The surface this nanobody covered was a stretch of helix and neighbouring loops on a common bean (Phaseolus vulgaris) protein, annotated as a bifunctional inhibitor/plant lipid transfer protein/seed storage helical domain-containing protein. All structures and effects described here are a model's unverified predictions, not measurements.

Target: MVWPTRLSEGQMPASCDEYNPLFSPCVPYLVNPDFGIPSPRCCAGAAQVFGKANNPAAIQKLCTCLVVTMPSLSFKPQKLTQLSAACKIKLLFPIDKCIKA

Starting nanobody: QVQLQESGGGLVQAGGSLRLSCAASGISSLGLMVAWYRQTPGKQRERIAIIDFEGRTSYVDSVKGRFTISRDDAKNTMYLQMNSLIPEDTAVYYCNLARVLGGRLRNFWGRGTQVTVSS

Folding the sequences together gives this model.
Amino acid sequence: MVWPTRLSEGQMPASCDEYNPLFSPCVPYLVNPDFGIPSPRCCAGAAQVFGKANNPAAIQKLCTCLVVTMPSLSFKPQKLTQLSAACKIKLLFPIDKCIKA
Amino acid sequence: QVQLQESGGGLVQAGGSLRLSCAASGISSLGLMVAWYRQTPGKQRERIAIIDFEGRTSYVDSVKGRFTISRDDAKNTMYLQMNSLIPEDTAVYYCNLARVLGGRLRNFWGRGTQVTVSS
């Protein structure tokens, strides 16, 4: 799997808007270290978002959207990795590789 | 235009209680997270309580067990019940509303309300 390598593509494409309503319920968990588990609505939305990332092009799109939004959301990359495990979502890609770069 | 208005502050004796309210206007909902902060002169604002849209809460240790944050989404209003107050709780209290707009976390603040706890 090939990840985007160019950070100069930092503008959010319009296609990232499909993730916002599904992933927004996770923001409290992602940005607050004191929230130990994601909410049920967060898990349902995350499952849909990660389910859309089921082929290389969809994974690349999601990774691009996460890289663009991560600084403005101020969340820890580890929380995103923990999110899939806490919600029992099977990932088909190494999400930590998306956001470590 | 988003506007947050705190009320319920004032002077109270140590051991007493106060309930702060914060009404939001110019928005259709409180959104994902609301919080209370407090600030004493010369120090940075400290987040003391937060509640998300599903009712999950977190508190700093200094207020755990004494303060309770709540929200009423139908009234676009958040609250802070403060019990067993001590002089160290004396501060200006600010409400905060956080929303994700265009992939960015945006913060809105009230003007603050003074709480003074006398011994």

Numbering is sequential along each chain, not by an antibody scheme. Mutated residues are always the binder's, and the partners they touch are the target's. Each variant was built on the working design, the best so far, and compared with it.

The first variant combined Leu32 to Asn in CDR1 with Phe53 to His, Arg56 to Leu and Ser58 to Asp in CDR2. Leu32 had rested on the target's Ser24, Val27 and Pro28, and Phe53 on Pro25, Pro28 and Arg41. Arg56 had hydrogen-bonded to the Ile37 backbone, and Ser58 to Asp34. Predicted binding was weaker, with no reliable pose. Placing Asp58 beside the target's Asp34 may have contributed.

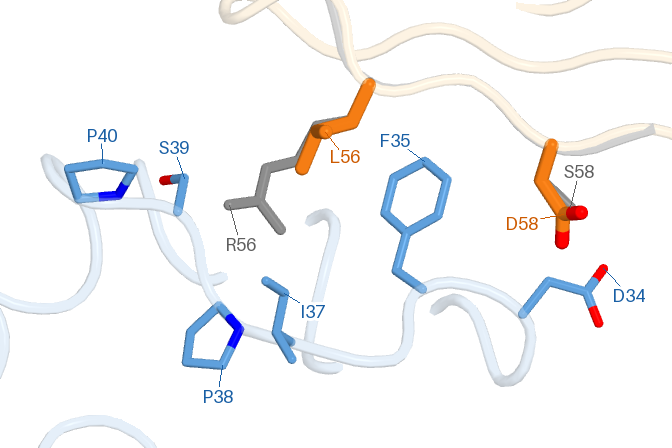
Arg56 to Leu and Ser58 to Asp near the target's Asp34, Phe35 and Ile37, with old side chains gray, new ones orange and target residues blue. Only one of the repeated predictions is pictured each time, with dashes for its possible hydrogen bonds; the discussion ignores those that don't recur across predictions.

Asp52 to Asn changed a CDR2 residue lying against Pro28 and Phe35. The modelled complex was less favorable and its arrangement uncertain. Those contacts don't explain why the charge should matter.

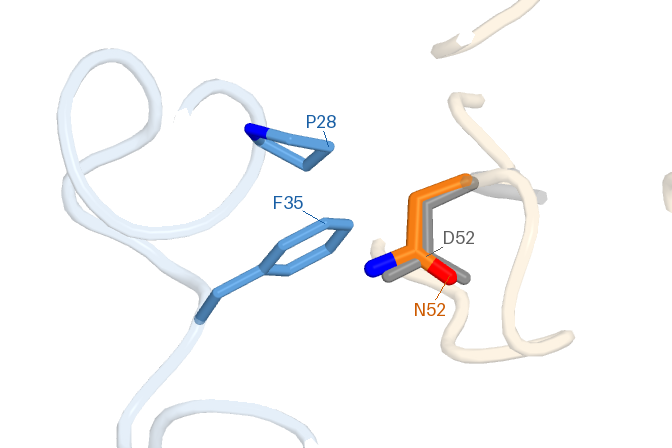
Asp52 to Asn beside the target's Pro28 and Phe35.

Leu32 to Gly removed the side chain covering Ser24, Val27 and Pro28. It was predicted to impair binding, and no clear pose emerged. Glycine probably left this largely nonpolar helix face uncovered.

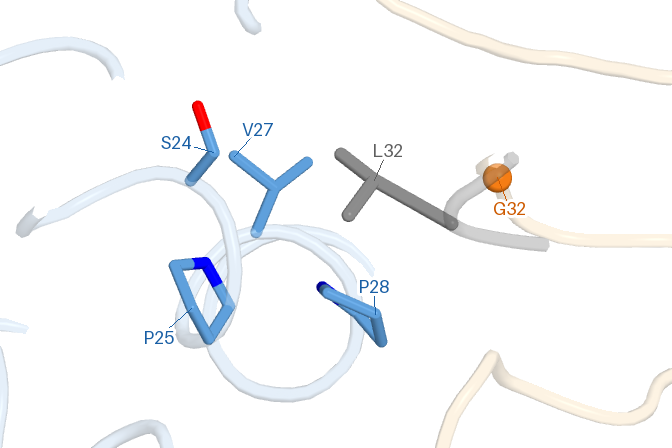
Leu32 to Gly beside the target's Ser24, Val27 and Pro28.

Met33 to Ser shortened a CDR1 residue touching Pro28 and Val31. It loosened the computed grip and left the placement doubtful, perhaps because a small polar group replaced greasy packing.

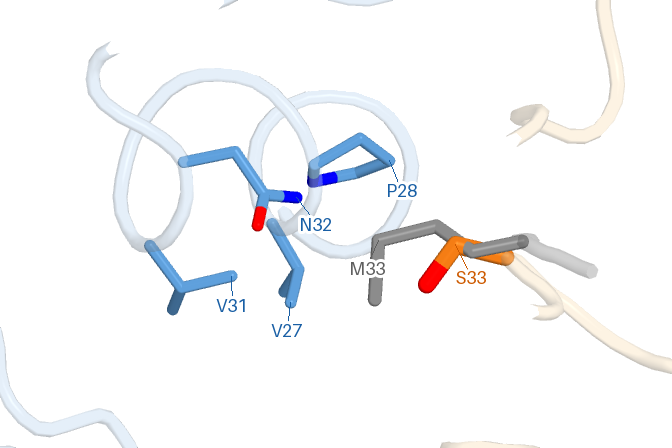
Met33 to Ser near the target's Pro28 and Val31.

Glu54 to Lys and Ser58 to Asn came with Gly102 to Met and Leu105 to Met in CDR3. Glu54 had hydrogen-bonded to Ser39 and the Arg41 backbone, and Ser58 to Asp34, while Gly102 grazed Met12 and Leu105 met Leu73. Binding was expected to weaken, and the pose was unresolved. A lysine facing Arg41 was one plausible cause.

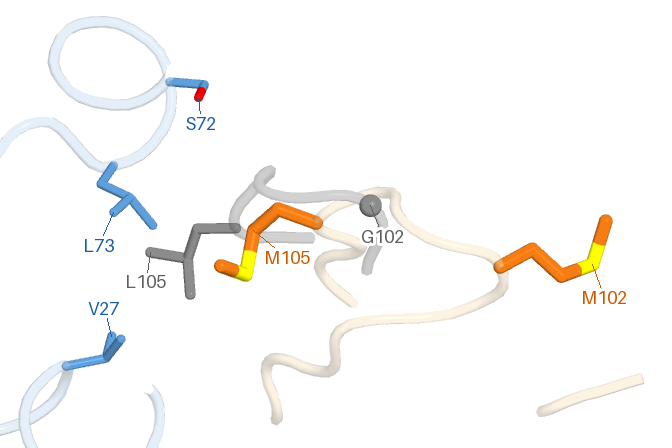
Leu105 to Met and Gly102 to Met, with the target's Val27, Ser72 and Leu73.

Phe53 to Ile was paired with Gly103 to Arg. The ring had lain on Pro25, Pro28 and Arg41, and the CDR3 glycine had skimmed Met12, Asn20 and the helix around Ser72. The computed verdict was a poorer binder. Without a dependable pose, neither mutation could be singled out.

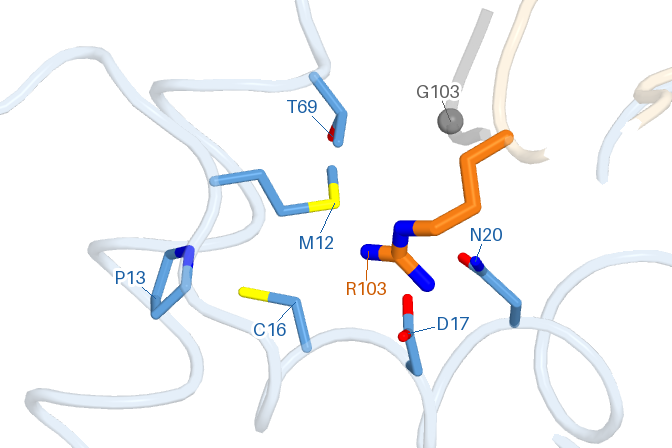
Gly103 to Arg near the target's Met12, Asp17 and Asn20.

Leu32 to Glu, Phe53 to Trp and Val100 to Ile altered the residues over the target's Pro25 to Pro28 stretch, with Val100 of CDR3 touching Val27. The variant was predicted to bind less tightly and had no settled position. A charge against Val27 and Pro28 may have been costly.

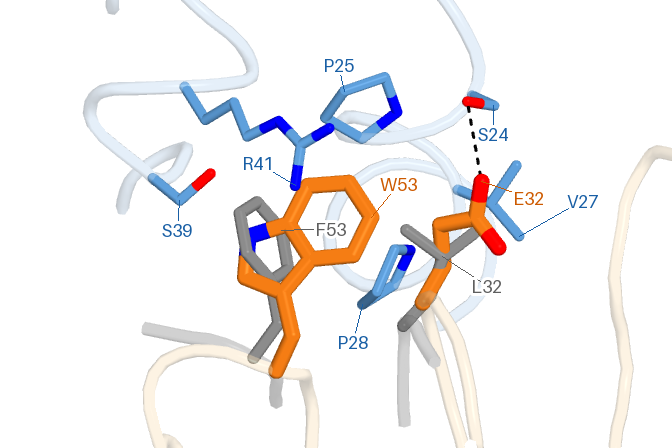
Leu32 to Glu and Phe53 to Trp near the target's Val27, Pro28 and Arg41.

Val100 to Leu lengthened the CDR3 side chain on Val27. Modelled binding was more favorable, and this became the working design. Leu100 only brushed Ser24 and Leu73, and the binder's Glu54 stopped packing on Ser39, so the contacts don't explain the gain.

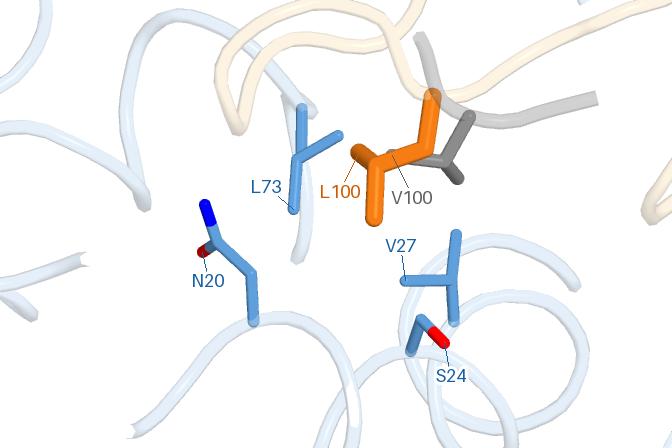
Val100 to Leu among the target's Ser24, Val27 and Leu73.

Ile50 to Leu, Asp52 to Val and Arg56 to Met changed three CDR2 residues around Phe35, while Arg104 to Glu reversed a CDR3 charge resting on Ser72. Together they severely impaired predicted binding, leaving no trustworthy pose. Methionine could not have reproduced arginine's side-chain hydrogen bonding, one possible cause among several.

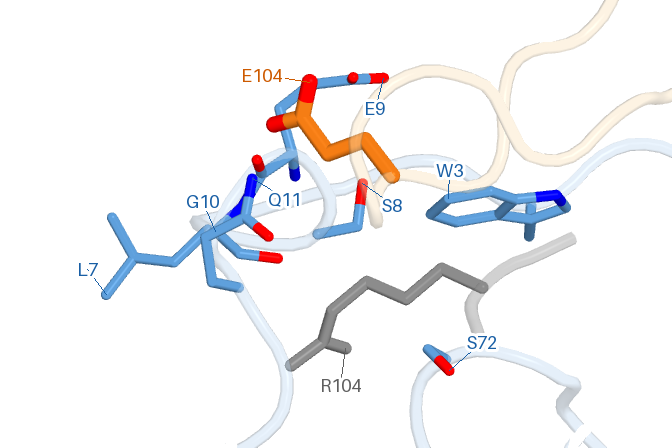
Arg104 to Glu near the target's Glu9 and Ser72.

Leu32 to Val came with Gly103 to Arg, Arg104 to Lys and Leu105 to Trp. The leucines had touched Val27 and Leu73 respectively, Arg104 had touched Ser72, and Gly103 had made only glancing contacts. The computed grip improved, and all four were kept. In a shifted pose, Arg103 formed a salt bridge with Asp17, packed on Met12 and Ala14, and hydrogen-bonded to Met12 backbone to backbone. Trp105 spanned Val27 and Leu73, Val32 covered Ser24, Val27 and Pro28, and Lys104 grazed the Glu9 loop. Charge pairing and broader nonpolar cover probably both helped.

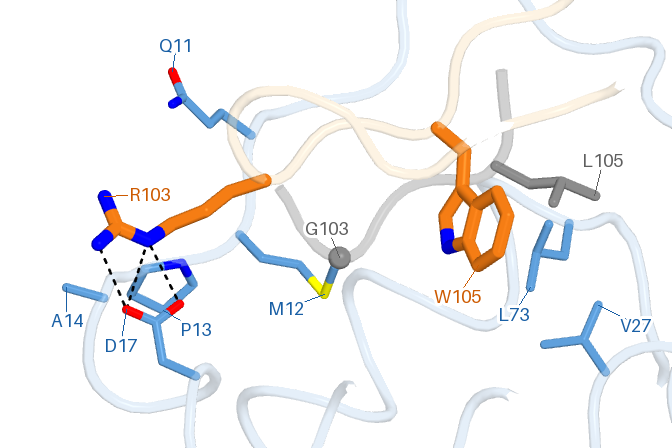
Gly103 to Arg and Leu105 to Trp with the target's Met12, Asp17, Val27 and Leu73.

Arg103 to Asn replaced the residue bonded to Asp17 and Met12. Binding was expected to weaken. Asn103 still packed on Met12 but made neither bond, and the binder's Gly102 lost its hydrogen bond to Gln11. Asparagine was probably too short to reach Asp17.

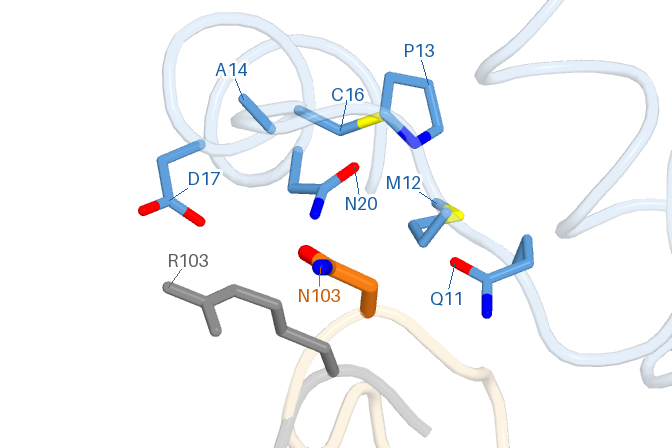
Arg103 to Asn near the target's Met12, Ala14 and Asp17.

Ile50 to Ser and Ser58 to Thr acted where Ile50 leaned on the target's Asn32, and Ser58 bonded to Asp34 and touched Phe35. The prediction was a better binder, and both were carried forward. Each new hydroxyl hydrogen-bonded to Asn32, and Thr58 packed on Asp34 and Phe35. That target amide seemed to prefer polar partners.

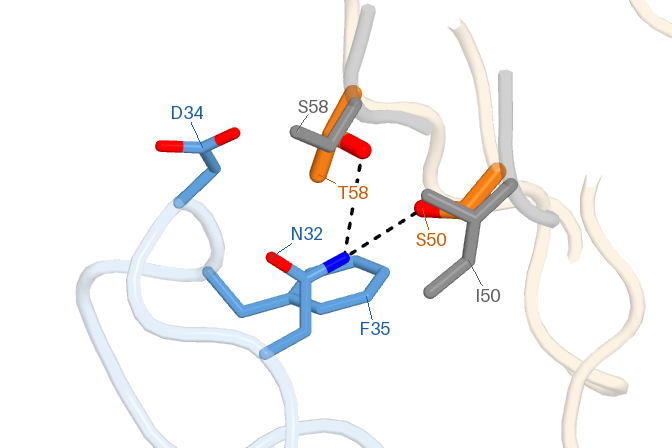
Ser58 to Thr and Ile50 to Ser with the target's Asn32, Asp34 and Phe35.

Glu54 to Ser, Asn96 to Leu and Gly102 to Ala came next. Glu54 had engaged Ser39 and Arg41, Asn96 in CDR3 had grazed Trp3, and the Gly102 backbone had bonded to Gln11. Predicted binding was far weaker, with no credible pose. Losing the acid near Arg41 or restricting the glycine's backbone could each have hurt.

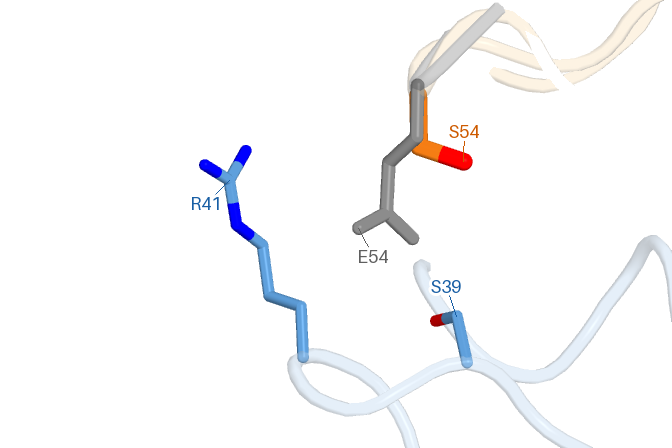
Glu54 to Ser beside the target's Ser39 and Arg41.

Met33 to Gly, Phe53 to Leu, Thr58 to Trp and Asn107 to Phe were tried together. Met33 and Thr58 had contacted the target's Asn32 and Phe35, Phe53 had touched Pro25 and Arg41, and Asn107 in CDR3 had held Trp3 and Pro4. Modelled binding was about as favorable, and none was adopted. Gly33 and Leu53 made little or no contact, and Trp58 packed on Asn32. New packing by Phe107 on Val31 and Leu73 may have offset the losses.

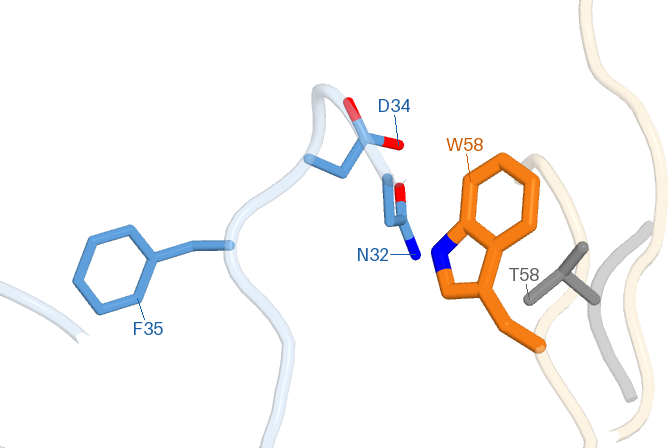
Thr58 to Trp near the target's Asn32, Asp34 and Phe35.

Glu54 to Asp shortened the acid touching Ser39 and Arg41. It hardly moved predicted binding and was not kept. Asp54 retained the Ser39 hydrogen bond and gained a salt bridge to Arg41, but the binder's Phe53 left Pro25, perhaps cancelling the benefit.

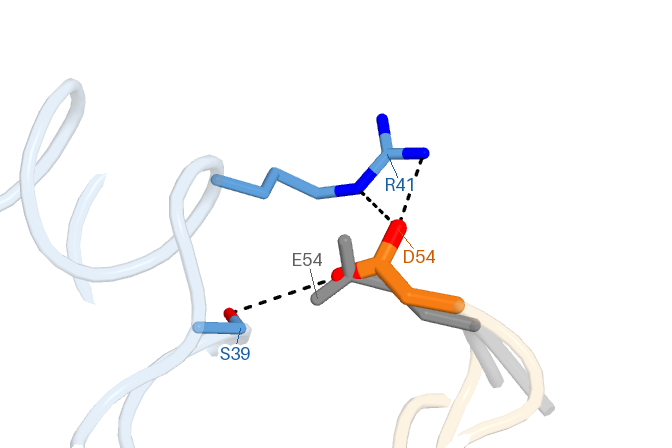
Glu54 to Asp beside the target's Ser39 and Arg41.

Val34 to Ala, at a CDR1 position with no steady contact, accompanied Phe53 to Glu, which replaced the ring on Pro25 and Arg41. The computed grip was essentially unchanged, so the working design stood. Ala34 also made no steady contact, while Glu53 formed a salt bridge with Arg41, apparently an even trade for the packing.

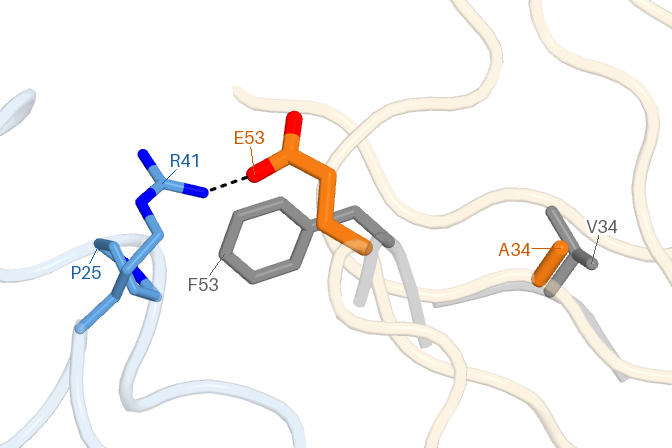
Phe53 to Glu and Val34 to Ala, with the target's Pro25 and Arg41.

Phe53 to Glu and Glu54 to Asp, both beside Arg41, were combined with Ala98 to Val, at a CDR3 position touching Trp3. Binding was expected to strengthen, and this became the working design. Both acids formed salt bridges with Arg41, Val98 brushed Val27 and Leu73, and the binder's Trp105 gained Ser24 and Thr69 while leaving Ser72. Neither acid substitution had helped before, so their pairing, the valine or both may have been responsible.

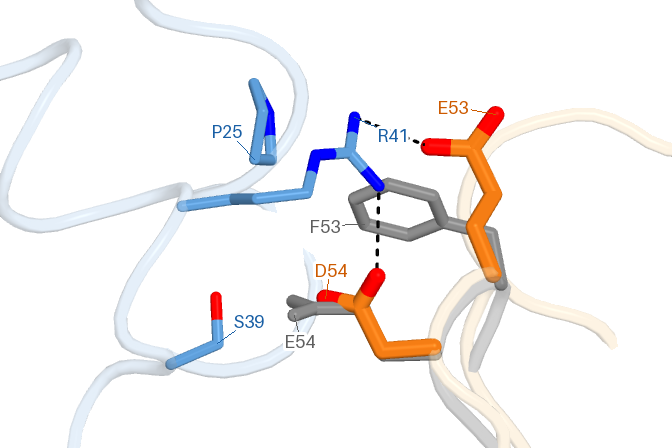
Glu54 to Asp and Phe53 to Glu near the target's Ser39 and Arg41.

Arg103 to His changed the partner of Asp17, Met12 and Ala14. The computed verdict was an equivalent binder, and arginine stayed. His103 preserved the backbone bond and packing with Met12 and hydrogen-bonded to Asp17, suggesting that a full salt bridge was unnecessary.

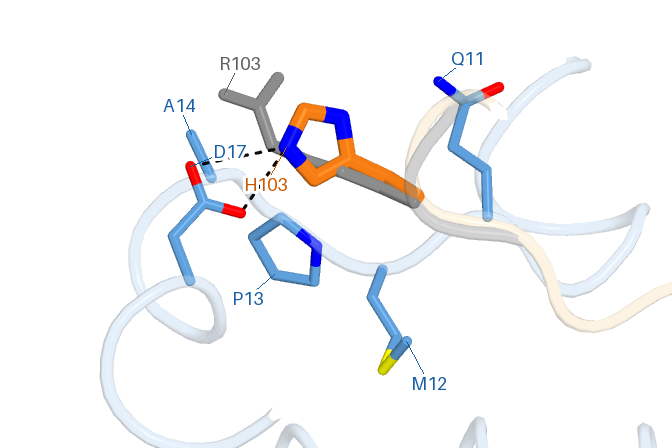
Arg103 to His near the target's Met12, Ala14 and Asp17.

The best design overall was the one that combined Glu53, Asp54 and Val98 with the earlier retained mutations. It was predicted to bind far better than the start, with a confidently modelled interface.

Final nanobody: QVQLQESGGGLVQAGGSLRLSCAASGISSLGVMVAWYRQTPGKQRERIASIDEDGRTTYVDSVKGRFTISRDDAKNTMYLQMNSLIPEDTAVYYCNLVRLLGRKWRNFWGRGTQVTVSS

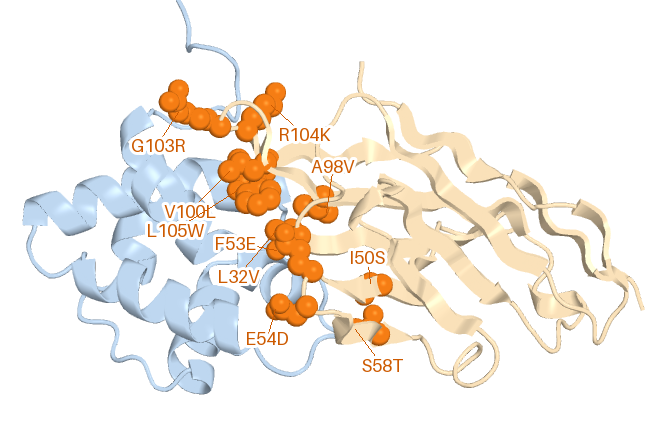
The final complex, with the target pale blue, the binder pale orange and side chains differing from the start as orange spheres.

For this target, the predictions favored nonpolar cover of the helix face with polar partners around it. Binder Val32, Met33 and Trp105 covered the target's Val27, Pro28 and Leu73, and leucine beat valine at binder position 100. Position 103 did best with arginine or histidine, which reached Asp17 while bonding to the Met12 backbone. Acids at binder positions 53 and 54 suited the target's Arg41, and small hydroxyl residues at 50 and 58 suited its Asn32 to Phe35 loop, where the binder's Asp52 and Arg56 also packed. The predictions argued against glycine at binder position 32, serine at 33, and asparagine at 52 or 103. Less certainly, since these were only tried in combination, they also disfavored replacing Arg56 or giving up the acid at 54.